Interviewer: The target is a two-component response regulator from Alphaproteobacteria.

Target sequence: MKTILIVDDDPMVLESTKTYLELKGFNTICAQDGDEALKKVETANVDLALIDIFMPKRGGFETIMALHGSIPVIAMSGVSSHRFEPLEFAQSIGAERTLSKPFLPDTLLEIINELLKPEKT

Starting minibinder: SARRRDLLRLQRVMKDFRAKVRRELPLEEAEVVALKRALAASGNRDPEVRRELEDSIEAVEAMREILVYIDRALATLAAALQ

The predicted pose of the binder on its target:
């Protein structure tokens, strides 16, 4: 059973994403900021992280950088403008995939399954 | 080493993005001011201007937040490179 870390300061996003992924057969671990997320990775075997890049304490970008190279990271954000493309930056610093909020749960599932396939190169 | 080269690349990417946000933030702040004026001139009844204003305010807030996070991340990278 694969374990997904979900990091978002919005408890509605955490609960809805947790419920969906657990129905799909994943174990989930939730965190509301980057410090909590990094502590939980130290004490649990996490296979993939889904991280909101805008969190008020320890931010999502710092968390992406800390986890990059260890486990796959999906960055998510509800913010975009013509002057500001934060998900492109997240990919530049180590996020392997990105999602704009709001997203379809099936799209998230497809990305998770692609990243967790054996024999990635 | 390969690890050090990766850290230097990340540092450069982060500095470049910080510079871009520093240039764009005052332009977006000016856009908020202009949109507030345009909305007031319409008697607060133009829904397209109101939506644009809300989007611009959100972008300003996000740019301010990302600058804080980038400065913290650059401090972490500098420590790792010593």
């Amino acid at each position: 059973m694969k374990t997904i870390l979900i990091v978002d300061d919005d408890p509605m996003v955490l609960e809805s994403t947790k419920t969906y992924l657990e129905l799909k057969g994943f174990n989930t671990i939730c965190a509301q900021d980057g410090d909590e997320a990094l502590k939980k990775v130290e004490t649990a075997n996490v296979d993939l992280a889904l991280i909101d890049i805008f969190m008020p304490k320890r931010g999502g970008f710092e968390t992406i950088m800390a986890l990059h190279g260890s486990i796959p990271v999906i960055a998510m954000s509800g913010v975009s403008s013509h002057r500001f493309e934060p998900l492109e930056f997240a990919q530049s610093i180590g996020a392997e995939r990105t999602l704009s909020k709001p997203f379809l749960p099936d799209t998230l599932l497809e990305i998770i399954n692609e990243l967790l396939k054996p024999e990635k190169t | 080493s390969a690890r050090r080269r990766d850290l230097l690349r990340l540092q450069r990417v982060m500095k470049d993005f910080r510079a871009k946000v520093r240039r764009e933030l005052p332009l977006e702040e000016a856009e908020v001011v202009a949109l507030k004026r345009a909305l007031a001139a319409s008697g607060n009844r133009d829904p397209e201007v109101r939506r644009e204003l809300e989007d611009s305010i959100e972008a300003v807030e996000a740019m301010r937040e990302i600058l804080v996070y980038i400065d913290r991340a650059l401090a972490t990278l500098a420590a790792a490179l010593q």

Every structure and outcome here is computed rather than measured.

Does the binder edit Phe17→Leu leave predicted affinity intact?

Designer: No, predicted affinity drops. Phe17, on the binder's first helix, rests against the target's Phe84 and Phe89. With leucine, no reliable bound arrangement emerges, so I can only infer that this aromatic patch prefers a broad ring. The starting design remains the running best.

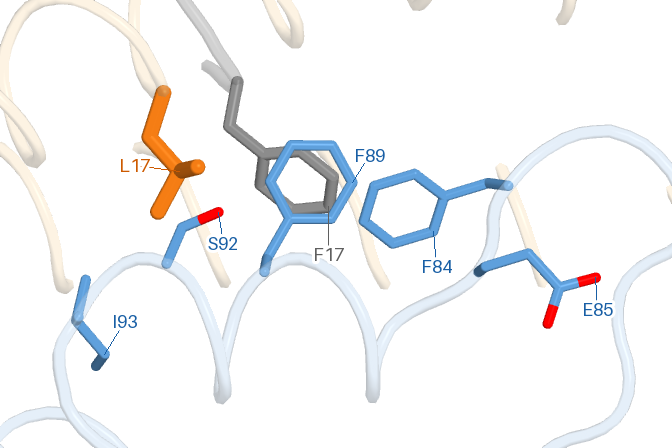
Phe17→Leu, with the old side chain gray, the new one orange and target residues, including Phe84 and Phe89, blue. Throughout, dashed lines are the polar contacts of just the one model drawn; the text counts only contacts that most of the models share.

Interviewer: Does Glu24→Asn make the binder stickier in the predictions?

Designer: Yes, it is predicted to be far stickier. This first-helix glutamate forms a salt bridge with the target's Arg83, whereas asparagine lies against that arginine and hydrogen-bonds to its backbone. The shorter, neutral amide may fit this loop more closely. Elsewhere, binder Phe17 gains contact with target Glu85, and binder Arg72 loses its salt bridge to target Glu62. Asn24 is carried forward.

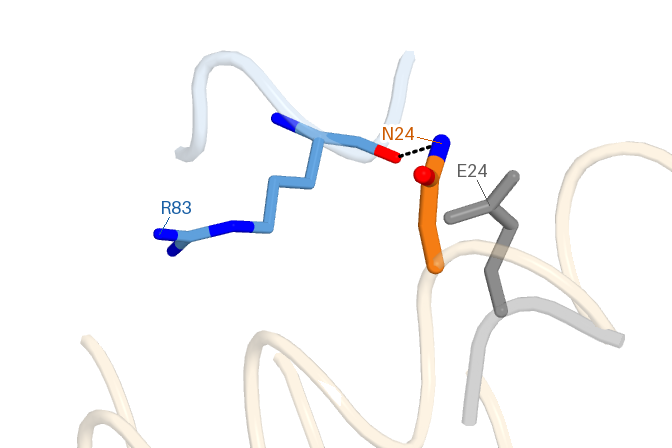
Glu24→Asn beside the target's Arg83.

Interviewer: Does Tyr69→Leu, on the binder's second helix, improve predicted binding?

Designer: No, it makes predicted binding worse. Tyrosine leans on the target's Phe61 and Glu62, while leucine only grazes them and Gly59, probably lacking the ring's reach. Binder Arg72 regains its salt bridge, but binder Phe17 loses target Glu85 and binder Ile66 loses target Phe89. Tyr69 stays.

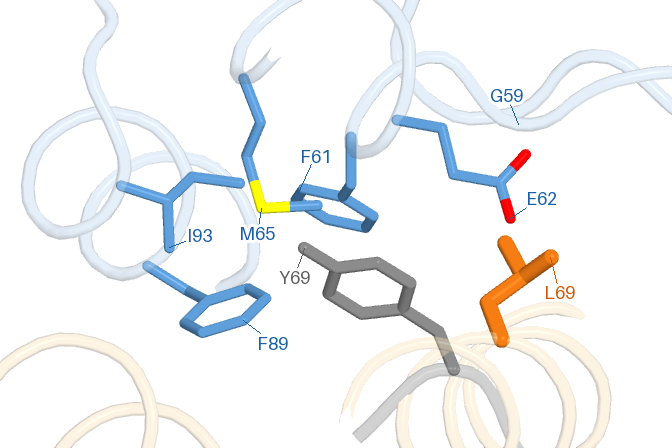
Tyr69→Leu near the target's Gly59, Phe61 and Glu62.

Interviewer: If Glu28→Asp were the only difference from the running best, would modelled binding remain the same?

Designer: No, it would be expected to fall sharply. From the binder's first helix, Glu28 hydrogen-bonds to target Ser81 and lies along target Arg83, forming a salt bridge. The aspartate design cannot be placed with confidence. Since the charge is unchanged, length seems to matter.

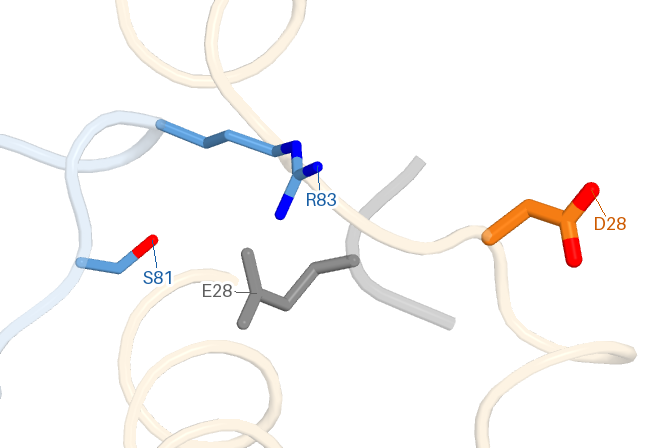
Glu28→Asp laid onto the earlier design's pose, with target Ser81 and Arg83.

Interviewer: Does the binder's computed affinity survive Ile66→Trp?

Designer: No, computed affinity drops steeply. Both side chains reach from the second helix to the target's Phe61, Phe84 and Phe89. With tryptophan, though, binder Phe17 trades target Phe84 and Glu85 for Glu88, and binder Met63 loses target Arg83. The bulky ring may disturb its neighbours' fit.

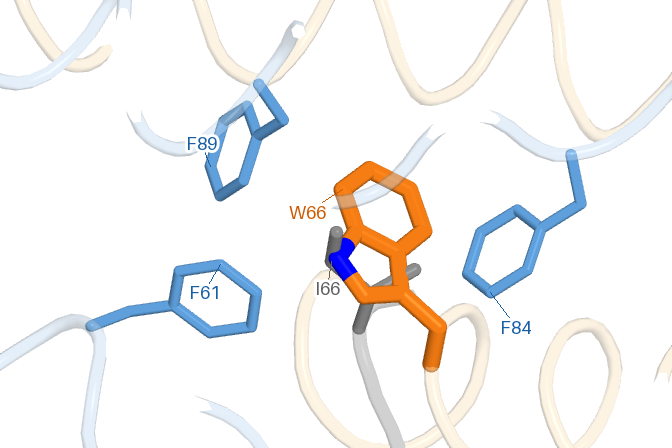
Ile66→Trp among the target's Phe61, Phe84 and Phe89.

Interviewer: Is the binder expected to be stickier with Asn24→Trp?

Designer: No, far less sticky by prediction, with no dependable bound structure. Tryptophan removes the amide that hydrogen-bonds to the backbone of target Arg83, and it may be too large to sit against that loop.

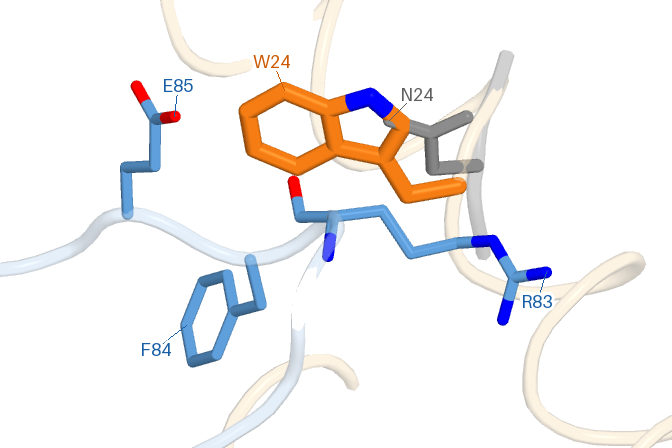
Asn24→Trp with the target's Arg83, Phe84 and Glu85.

Interviewer: Does Leu27→Phe improve the binder's modelled hold on the target?

Designer: No, the prediction is roughly neutral. Either side chain touches target Arg83 from the first helix, so the ring apparently adds little to what leucine offers. The running best keeps Leu27.

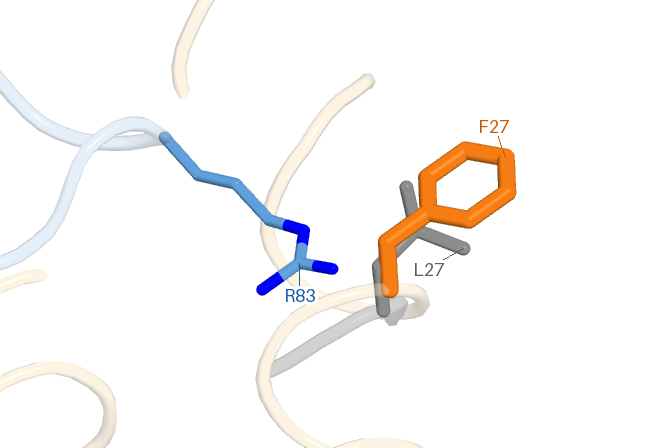
Leu27→Phe next to the target's Arg83.

Interviewer: With Met63→Leu as the only change to the running best, would predicted binding stay the same?

Designer: No, predicted binding would decrease greatly. Met63, on the second helix, nestles against the target's Arg83 and Phe84, while the leucine design finds no convincing placement. Both residues are hydrophobic, which suggests that methionine's slender, flexible shape also counts.

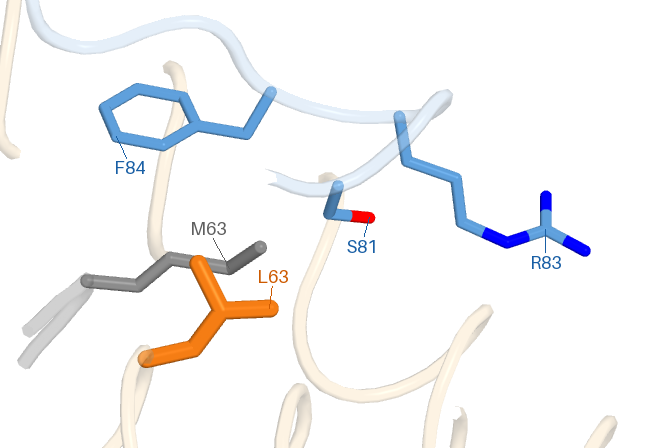
Met63→Leu with the target's Ser81, Arg83 and Phe84.

Interviewer: Does Ala62→Leu leave the binder's expected affinity intact?

Designer: No, expected affinity falls a long way. This second-helix alanine meets the target's Phe54, Val79 and Phe84, and so does leucine. Binder Arg72 recovers its salt bridge, but binder Phe17 and Ile66 lose target Glu85 and Phe89, respectively. The extra volume may prop the surfaces apart.

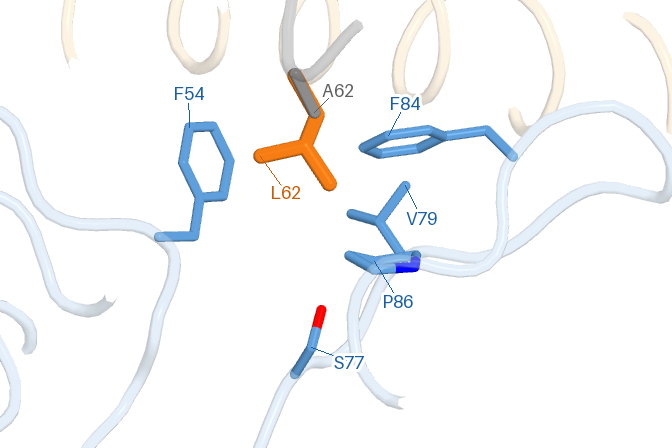
Ala62→Leu among the target's Phe54, Val79 and Phe84.

Interviewer: Does Ala62→Met make the modelled binder stickier?

Designer: No, it is modelled as much less sticky. Methionine keeps alanine's partners, and binder Tyr69 picks up target Pro56, but binder Ile66 again loses target Phe89. With branched and flexible replacements both faring poorly, space looks like the constraint. Ala62 stays.

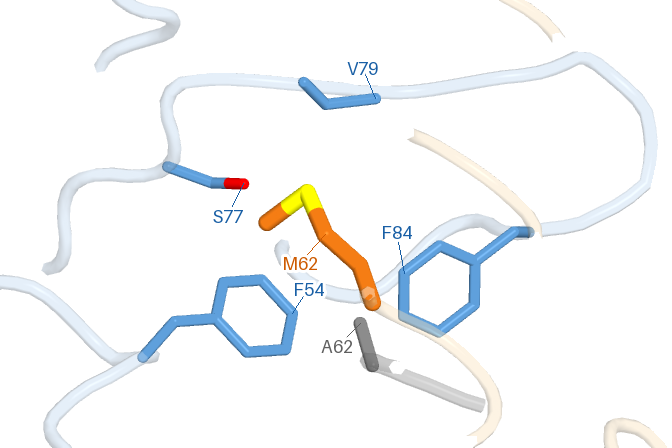
Ala62→Met with the target's Phe54, Ser77, Val79 and Phe84.

Interviewer: Does Glu31→Met, in the binder's first helix, improve computed binding?

Designer: No, computed binding becomes far worse, and the bound arrangement is uncertain. Glu31 only brushes target Arg83, so the contacts do not explain so large a loss. Attraction between their opposite charges is one possibility.

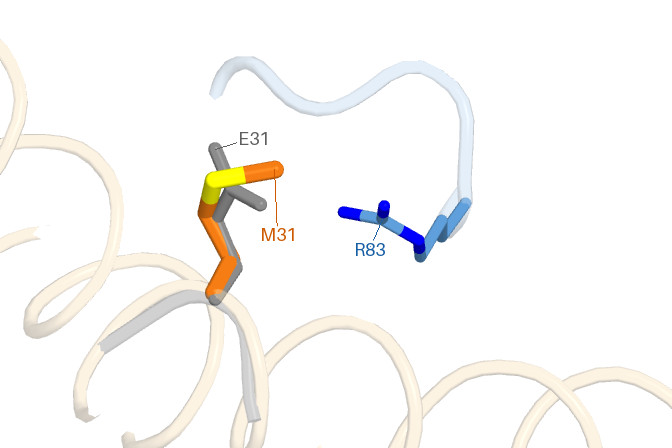
Glu31→Met laid onto the earlier design's pose, beside target Arg83.

Interviewer: If the running best differed only by Met63→Arg, would predicted binding hold steady?

Designer: No, it is predicted to decrease sharply, with no trustworthy placement. Methionine's contacts are with target Arg83 and Phe84, so arginine would plausibly bring a positive charge beside another and against a nonpolar ring. Met63 is retained.

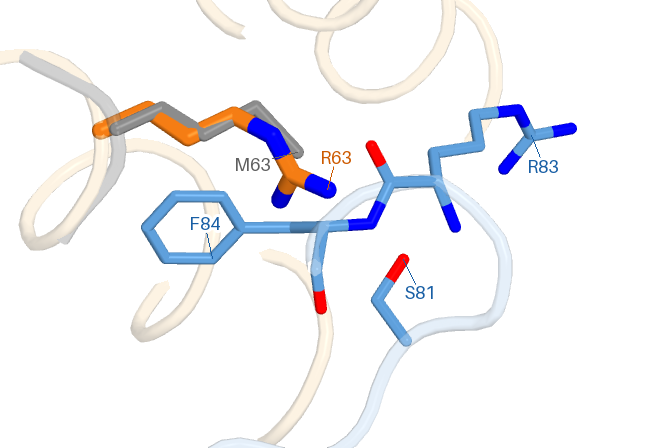
Met63→Arg laid onto the earlier design's pose, with target Ser81, Arg83 and Phe84.

Interviewer: Is the binder's predicted affinity intact after Asn24→Lys?

Designer: No, predicted affinity drops heavily, and the complex is poorly defined. Asparagine's hydrogen bond to the backbone of target Arg83 is presumably lost, and lysine may repel that arginine. Asn24 thus outranks glutamate, tryptophan and lysine, all larger.

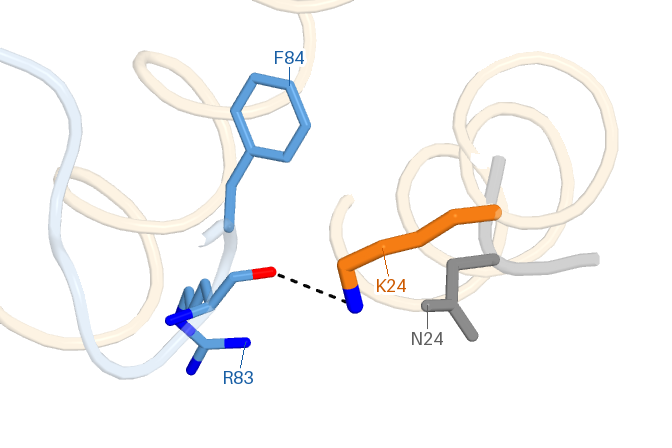
Asn24→Lys near the target's Arg83 and Phe84.

Interviewer: Is Glu28→Tyr predicted to make the binder stickier?

Designer: No, much less sticky in the prediction, which offers no reliable pose. Tyrosine cannot replace glutamate's salt bridge with target Arg83 and may miss the hydrogen bond to target Ser81. Together with aspartate, it suggests this position needs both charge and reach.

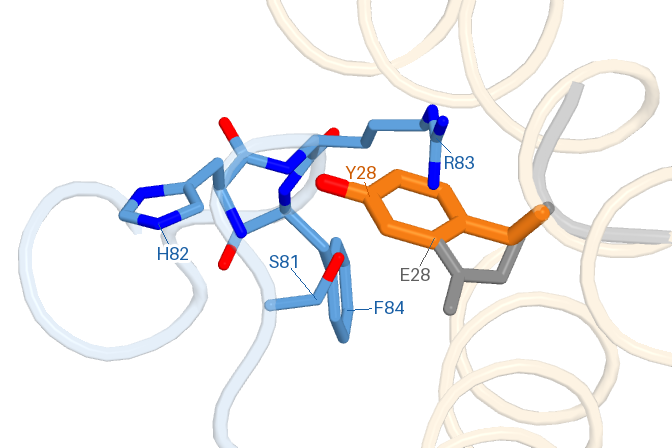
Glu28→Tyr laid onto the earlier design's pose, with target Ser81, His82, Arg83 and Phe84.

Interviewer: Does Met14→His, on the binder's first helix, improve modelled binding?

Designer: Yes, modelled binding improves greatly. Methionine contacts the target's Met65 and Phe89, and histidine keeps both while adding Ile93. Its flat ring may cover this helical surface better. Binder Arg72 also regains its salt bridge to target Glu62, although binder Val21, Met63 and Ile66 lose target Phe84, Arg83 and Phe89, respectively, so the contacts explain the gain only partly. His14 joins Asn24 in the running best.

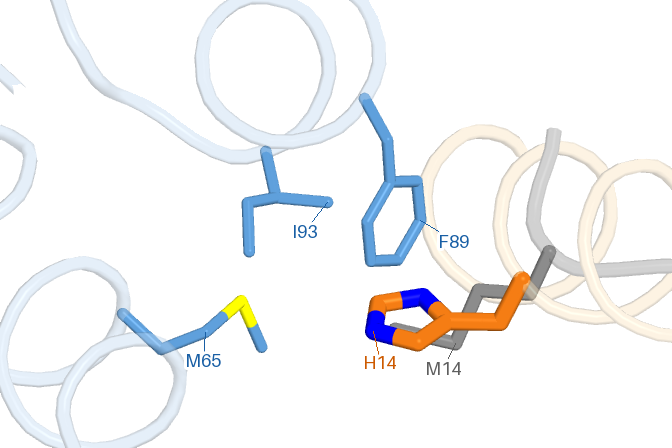
Met14→His with the target's Met65, Phe89 and Ile93.

Interviewer: If Ile66→Thr were the only difference from that running best, would computed binding remain the same?

Designer: No, computed binding would increase. Isoleucine now touches the target's Phe54, Phe61 and Phe84, and threonine keeps the latter two. Binder Val21 recovers target Phe84, while binder Leu27 loses target Arg83. Threonine is branched like isoleucine but smaller, so it may let the helices settle where tryptophan seems to crowd them. Thr66 is carried forward.

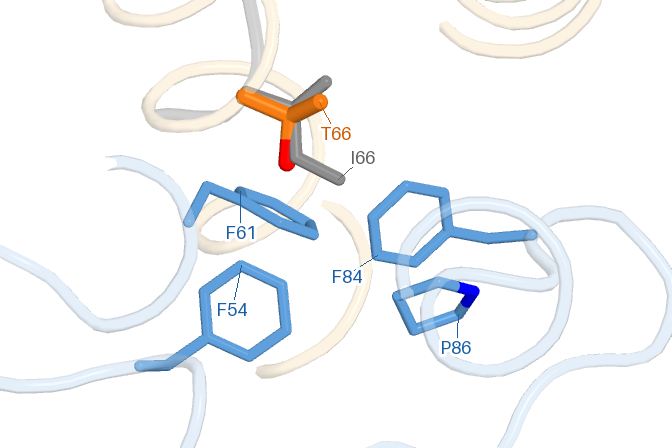
Ile66→Thr among the target's Phe54, Phe61, Phe84 and Pro86.

Interviewer: Which design ranks highest overall?

Designer: The one combining Glu24→Asn, Met14→His and Ile66→Thr. It is predicted to bind far better than the start, through a confidently modelled interface.

Its sequence: SARRRDLLRLQRVHKDFRAKVRRNLPLEEAEVVALKRALAASGNRDPEVRRELEDSIEAVEAMRETLVYIDRALATLAAALQ

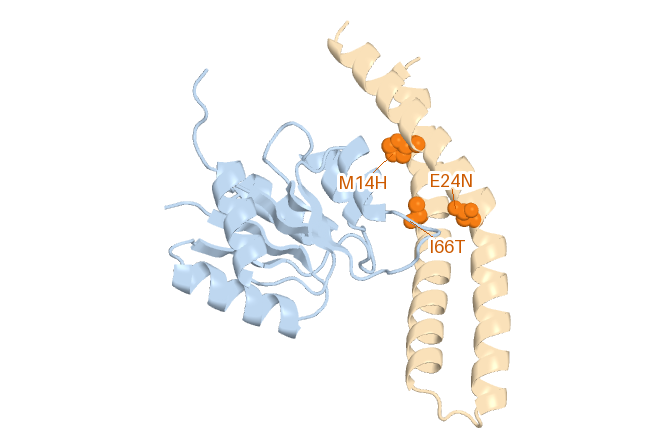
The whole final complex, with the target pale blue, the binder pale orange and the side chains that differ from the start as orange spheres.

Interviewer: What does this target want from a binder?

Designer: The predictions favor closely fitted cover for its hydrophobic surface. On the binder's first helix, that means rings: Phe17 against target Phe84 and Phe89, and His14 against target Met65, Phe89 and Ile93. On the second, they favor small Ala62 and compact Thr66 among the target's phenylalanines, flexible Met63 against target Phe84, and aromatic Tyr69 against target Phe61 and Glu62.

Around the target's Arg83 loop, they favor polar partners. Binder Asn24 bonds to the backbone, while binder Glu28 and Glu31 form salt bridges with the arginine in the final design. The changes to avoid in the binder, by these predictions, are added bulk at 24, 62 or 66, positive charge at 24 or 63, leucine at 17, 63 or 69, a shorter acid at 28, and loss of negative charge at 28 or 31.